A leucine on one helix of an odorant binding protein from Ditrysia, the group that includes most moths and butterflies, marks the site considered here. Lysines lie close by on that helix and several methionines are near, so the surface offers both positive charge and pliable hydrocarbon. The binder is a helical miniprotein of 65 residues. All structures and changes in binding described here come from computation, and none has been measured.

Target sequence, possibly one domain of the protein: MTRQQLKNSGKLMKKSCMPKNDVTEDDVGQIEQGKFLENRNVMCYIACIYTMTQVVKNNKLSYDAVIKQVDVMFPAEMRDAVKAAATYCKDVAKKYKDLCEASYWTAKCMYDFDAVNFVFP

Starting binder: SIEKLIKIGYQLGPNAREAVAAFEADLRNDEDLNEEVLREYEEDLYDFVEFMAQRHGGLEALRAQ

The predicted pose of the binder on its target:
Amino acid sequence: MTRQQLKNSGKLMKKSCMPKNDVTEDDVGQIEQGKFLENRNVMCYIACIYTMTQVVKNNKLSYDAVIKQVDVMFPAEMRDAVKAAATYCKDVAKKYKDLCEASYWTAKCMYDFDAVNFVFP
Amino acid sequence: SIEKLIKIGYQLGPNAREAVAAFEADLRNDEDLNEEVLREYEEDLYDFVEFMAQRHGGLEALRAQ
Repeated sequence: MTRQQLKNSGKLMKKSCMPKNDVTEDDVGQIEQGKFLENRNVMCYIACIYTMTQVVKNNKLSYDAVIKQVDVMFPAEMRDAVKAAATYCKDVAKKYKDLCEASYWTAKCMYDFDAVNFVFP
Repeated sequence: SIEKLIKIGYQLGPNAREAVAAFEADLRNDEDLNEEVLREYEEDLYDFVEFMAQRHGGLEALRAQ
């Protein structure tokens, strides 16, 4: 998929995940730019997006699923960078039993590692 | 067509169905539709459905049925 196709796909995911988690555009619209509110509804929104992108297995973030999805979803020029961020942050989720917290801190870790290649709806 | 893509999306599992239903509601309630806006809706829906169809062999495989 191209970067624009990822953005377009994300719009439908956002329309589903925002009402499910009682968040507004002000709450979640700037995650890609590094605005990570420490709010449980925002954390669960991020978990919802990861569930929609099929990287959650048995209610846990799966590093193997993330790596597999990168090759399917991202344009070839982005894959190495996205995989590097995922690899760097792969142990963050292990610190949390809760999927919402695991998803939030993993996403924030990946943004902090490589903001330029961090894409999030 | 948007109608055909909506129908396909409803068959791709509960997550896809839920997102397509929300999209359909937005489309019905949009008071500012024009040809350019409708094309943008169709592009967004096409890209989402193709993404979700990956586990089914892609959108082309589904259309061959």

The binder presents its second and third helices to the target. From the second, Phe23 rests on the target's Leu12, while Glu18 and Asp26 form salt bridges with the target's Lys20 and Lys15. From the third, Asp44 pairs with the target's Lys11, and Phe48 and Phe51 lie among its methionines. Each variant is made from the best design so far, called the working design, and is compared with it.

N15D is evaluated for its effect on binding, and the prediction is favorable. The binder's Asn15, on the second helix, lies against the target's Met52, whereas aspartate only grazes Met52 and Thr51. These contacts do not explain the gain, although added negative charge may suit a site rich in lysine. Asp15 enters the working design.

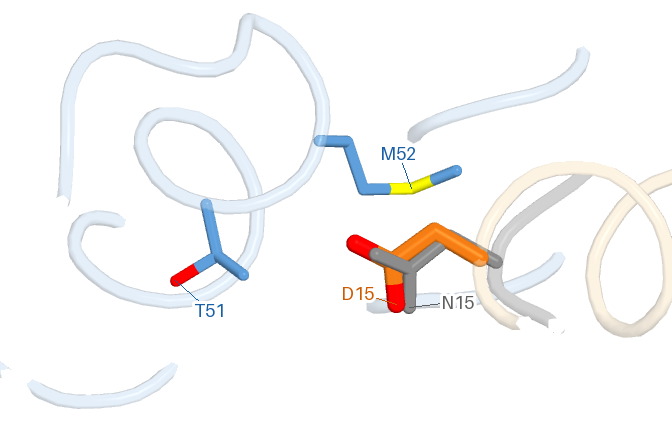
N15D beside the target's Thr51 and Met52, with the old side chain in gray, the new one in orange and the target's residues in blue. Throughout, dashed lines are the polar contacts of just the one model drawn; the text follows the consensus of the predictions, so the two can differ.

For binding to the target, E43R is predicted to be neutral. The binder's Glu43, on the third helix, just brushes the target's Asn8. Arginine makes fuller contact there but brings its positive charge near the target's Lys11, and the two effects may cancel. The working design keeps Glu43.

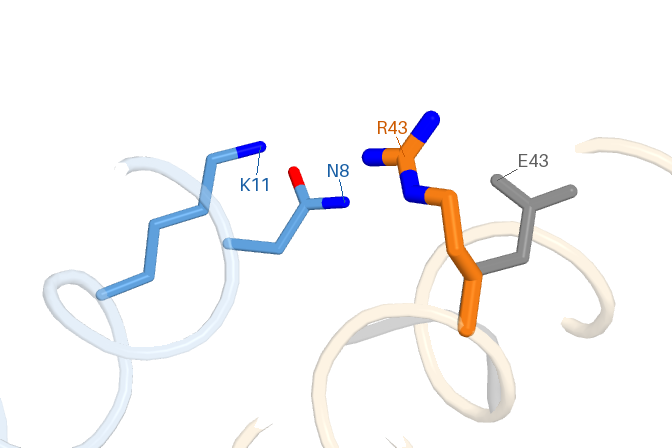
E43R with the target's Asn8 and Lys11.

F23Q is flagged as probably binding more tightly than the working design. Glutamine preserves the contact that the binder's phenylalanine makes with the target's Leu12 and adds a hydrogen bond to its Lys15. Nearby, the binder's Ala19 settles against Leu12, and its Glu18 gains a hydrogen bond to the target's Ser16 while giving up nonpolar contact with Lys20. A position between a leucine and a lysine plausibly suits a side chain with a hydrocarbon stem and a polar tip. Gln23 is carried forward.

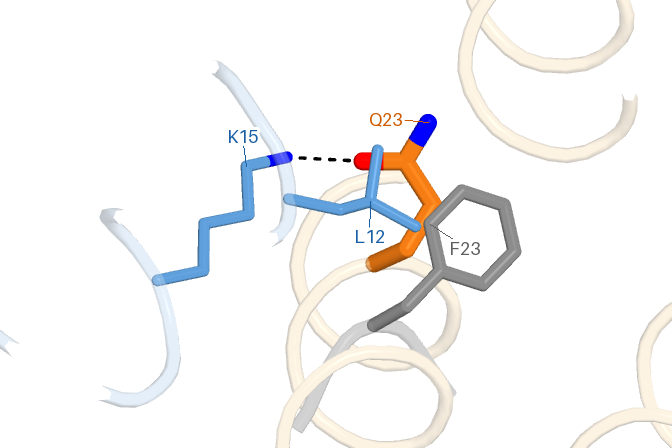
F23Q with the target's Leu12 and Lys15.

F48G leaves the binder's predicted hold on the target much looser. The ring of Phe48 reaches from the third helix to the target's Leu12, Met13 and Met52, while glycine has only glancing contact with Ser9 and Leu12. The binder's Phe51 also loses touch with Met13, and new contacts from its Gln23 and Leu45 do not make up the difference. The swap probably leaves a hydrophobic gap, and glycine may weaken the helix as well. Phe48 stays.

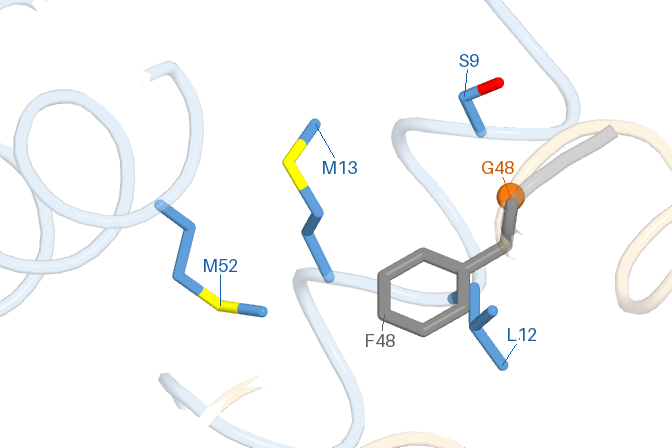
F48G with the target's Ser9, Leu12, Met13 and Met52.

When D44R is evaluated, the computed verdict is strongly unfavorable. The binder's Asp44 lies against the target's Asn8 and Lys11 and forms a salt bridge with the lysine. With arginine there, the binder cannot be placed reliably on the target, so the new contacts are unknown. A likely cause is that an attractive pair of charges becomes a repulsive one. The swap is discarded.

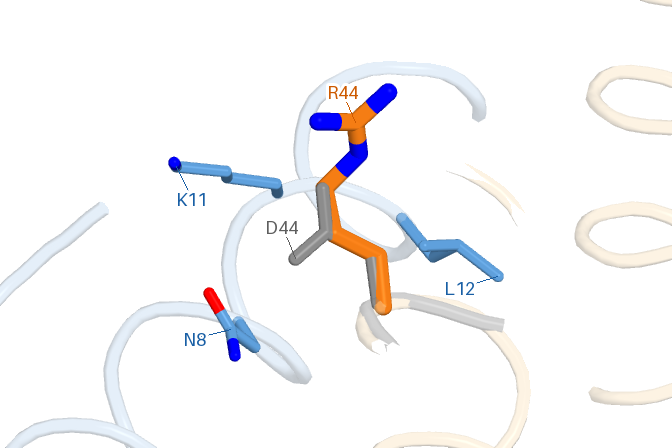
D44R with the target's Asn8, Lys11 and Leu12.

For binding, F51L combined with M52R is expected to be highly detrimental. On the third helix, the binder's Phe51 spans the target's Met1, Met13, Thr53 and Met73, while the binder's Met52 makes only faint contact with the target's own Met52. The variant yields no trustworthy model of the complex. Leucine may cover too little of the methionine patch, or arginine may put charge where it is poorly tolerated, and the pair cannot distinguish these causes. Neither swap is kept.

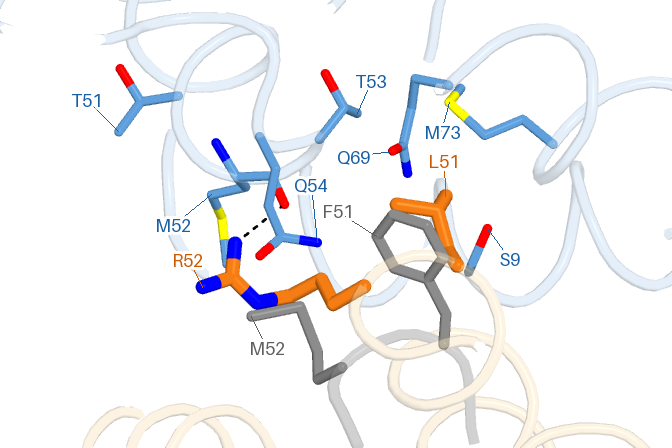
F51L and M52R with target residues including Met52, Thr53, Gln54 and Met73.

Q23K is flagged as likely to bind far more loosely than the working design. Lysine still rests on the target's Leu12, but it cannot accept the hydrogen bond that the binder's Gln23 takes from Lys15, and it brings a like charge to that neighborhood. The bond between the binder's Glu18 and the target's Ser16 also disappears. Contact with the leucine is apparently not enough when the tip is mismatched. Gln23 remains.

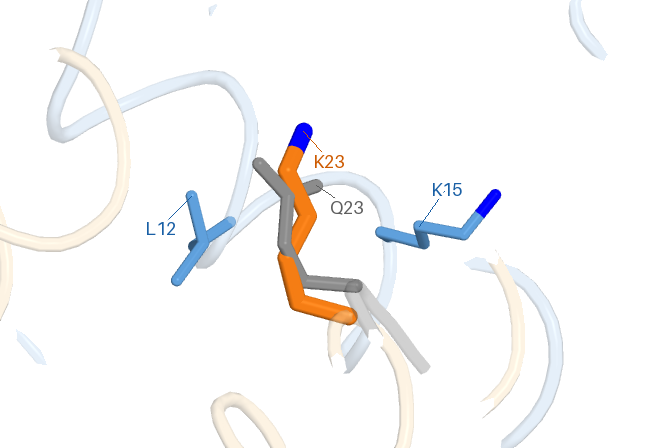
Q23K with the target's Leu12 and Lys15.

E18D leaves the modelled hold about as it was. Shortening this acid on the binder's second helix costs the hydrogen bond to the target's Ser16, but aspartate keeps the salt bridge with Lys20 and lies closely against that residue. This suggests that either acid serves, and that the Ser16 bond can be traded away. The working design retains Glu18.

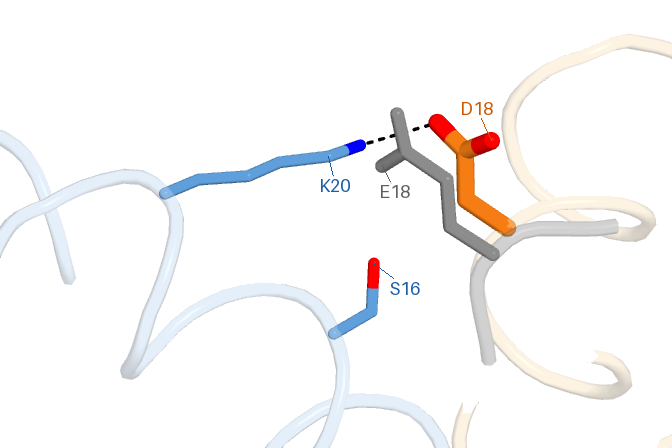
E18D with the target's Ser16 and Lys20.

The predicted call on D44S is unfavorable. Serine at this binder position forms no salt bridge and only skims the target's Asn8, Lys11 and Leu12. The loss is plain but smaller than with arginine, as would be expected if removing the attraction to Lys11 costs something and reversing the charge costs more. Asp44 stays.

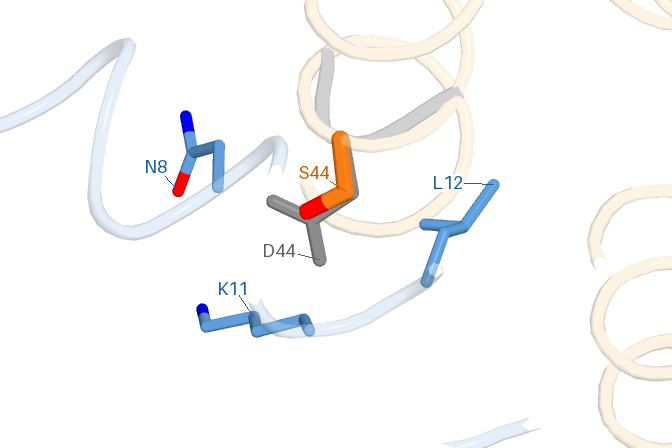
D44S with the target's Asn8, Lys11 and Leu12.

For binding to the target, D32N is computed to be neutral. The position lies in a loop of the binder, where neither aspartate nor asparagine makes lasting contact with the target. A negative charge seems to matter little this far from a partner. The swap is not adopted.

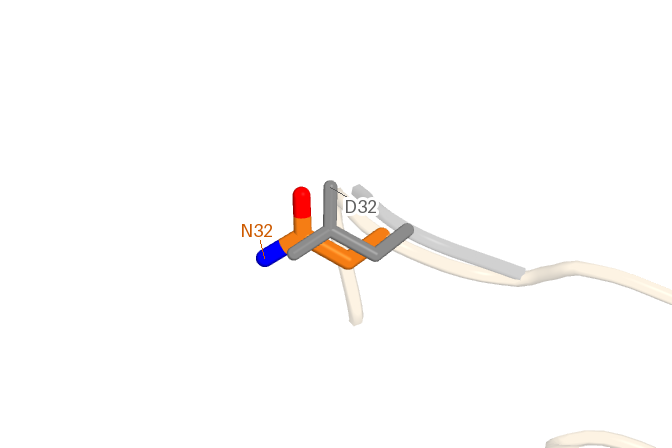
D32N, with no target residue close enough to be drawn.

A19Y is flagged as probably much looser in binding than the working design. The methyl group of the binder's Ala19 sits against the target's Leu12, and with tyrosine in its place no dependable bound arrangement emerges. The simplest inference is that the second helix approaches too closely here to admit a ring. Ala19 is retained.

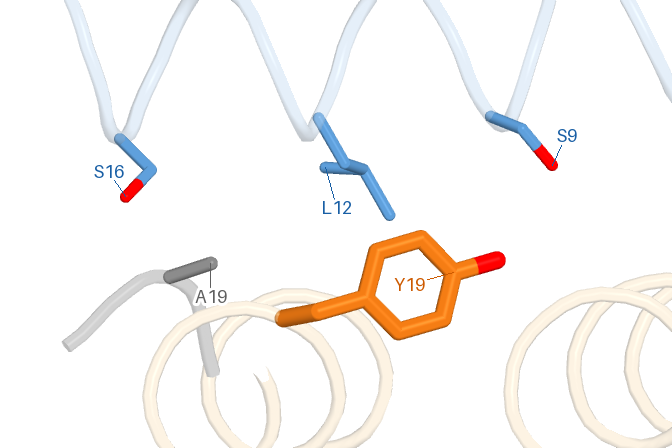
A19Y with the target's Ser9, Leu12 and Ser16.

Together, D15G and M52V leave the predicted hold far looser. In the working design as now modelled, the binder's Asp15 rests on the target's Met52, which glycine hardly reaches. Valine at binder position 52 exchanges a faint contact with that methionine for an equally faint one with the target's Gln54, and the bond from the binder's Glu18 to Ser16 is lost. Glycine and valine both favor helices less than the residues they replace, which may add to the cost, but neither swap can be blamed alone. Both are dropped.

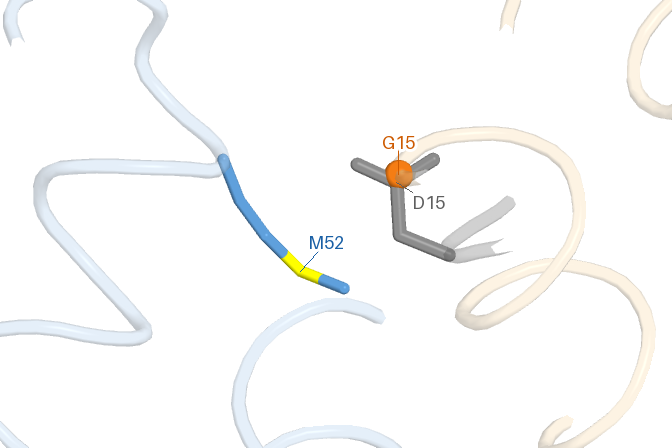
D15G with the target's Met52.

On evaluation, the predicted effect of H56Y is neutral. Although it belongs to the binder's third helix, neither histidine nor tyrosine at this position engages the target steadily, so the larger ring has no evident partner. The working design keeps His56.

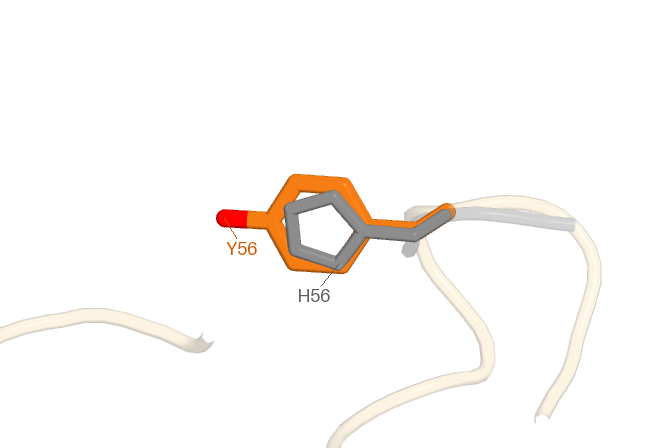
H56Y, with no target residue near enough to be drawn.

For binding, Q23N is predicted to be severely detrimental. Asparagine has the same amide as the binder's Gln23 on a stem one carbon shorter. It touches the target's Leu12 and Lys15, but its hydrogen bond goes to the backbone of Leu12 instead of to Lys15. The binder also loses the contact of Ala19 with Leu12 and the bond of Glu18 to Ser16. Taken with phenylalanine and lysine, this suggests that the position favors a hydrogen bond acceptor at just the reach of glutamine. Gln23 stays.

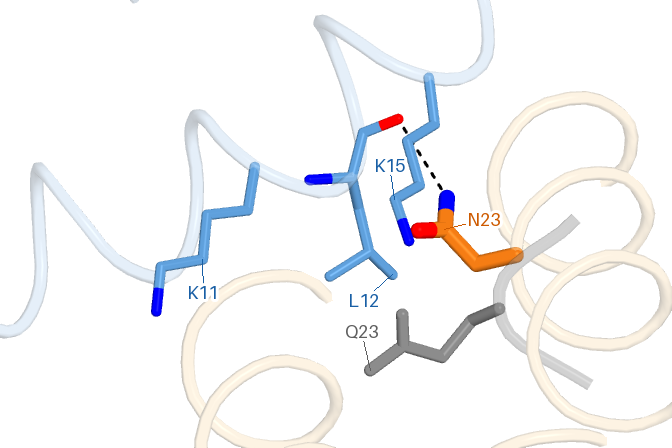
Q23N with the target's Lys11, Leu12 and Lys15.

F48A with R55H is flagged as likely to bind far more loosely. Alanine removes the binder's ring from the target's Leu12, Met13 and Met52, and histidine replaces an arginine that lies along the target's Gln54. No reliable placement of the binder results. The loss agrees with the glycine variant at position 48, but the share owed to histidine is unknown. Neither swap is carried forward.

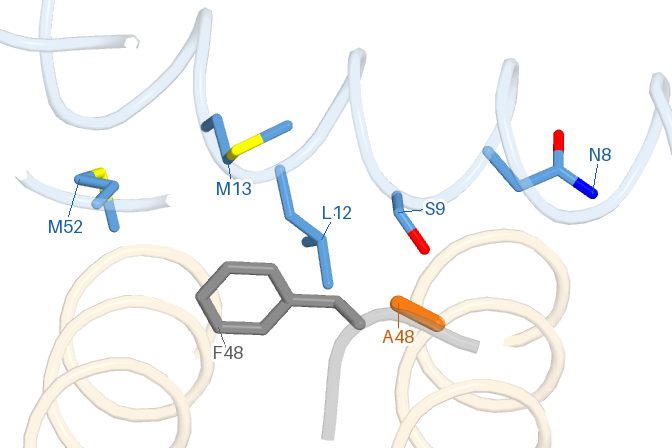
F48A with target residues including Leu12, Met13 and Met52.

I6F and Q11R together leave the predicted hold tighter. Both positions lie on the binder's first helix, and neither has sustained contact with the target before or after the swaps. The contacts therefore offer no explanation. An indirect effect on the binder's fold is possible, and neither swap can be credited separately. Both join the working design.

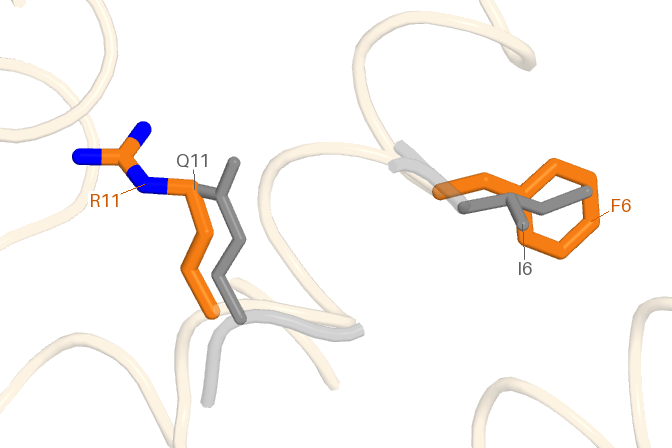
I6F and Q11R, with no target residue close enough to be drawn.

The best design overall carries I6F, Q11R, N15D and F23Q. It is predicted to bind far better than the starting binder, and its interface is modelled with confidence.

Final binder: SIEKLFKIGYRLGPDAREAVAAQEADLRNDEDLNEEVLREYEEDLYDFVEFMAQRHGGLEALRAQ

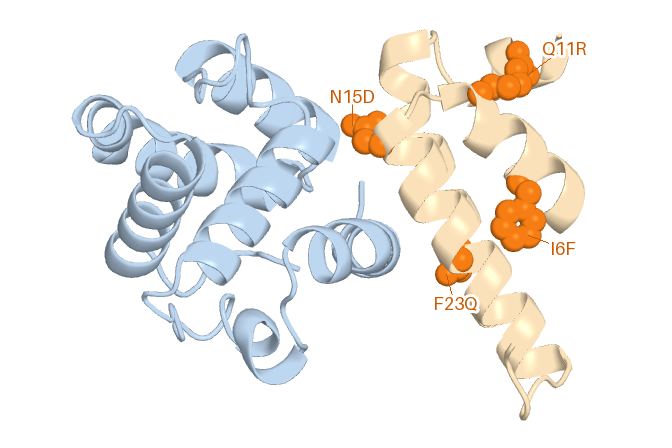
The whole final complex, with the target in pale blue, the binder in pale orange and the side chains that differ from the start as orange spheres.

The predictions favor a binder that surrounds the target's Leu12 with well-fitted side chains and supplies partners for the lysines beside it. The hydrophobic center calls for a large side chain such as phenylalanine at binder position 48, against Leu12, Met13 and Met52. Phe51 extends this cover toward the target's Met1 and Met73, although it is swapped only as part of a pair. Position 19 favors a small residue such as alanine, and position 23 favors glutamine, which touches Leu12 while bonding to Lys15.

Around that center, the predictions favor aspartate at binder position 44 for the target's Lys11, either acid at 18 for Lys20, and aspartate over asparagine at 15. The final model also has the binder's Asp26 paired with Lys15, Asp47 bonded to Asn8 and Ser9, Gln54 against Val72, and Arg55 bonded to the target's Gln54, though none of these is varied alone. The changes to avoid are a positive charge at binder position 23 or 44, loss of the acid at 44, a shortened amide at 23, a bulky ring at 19 and removal of the ring at 48.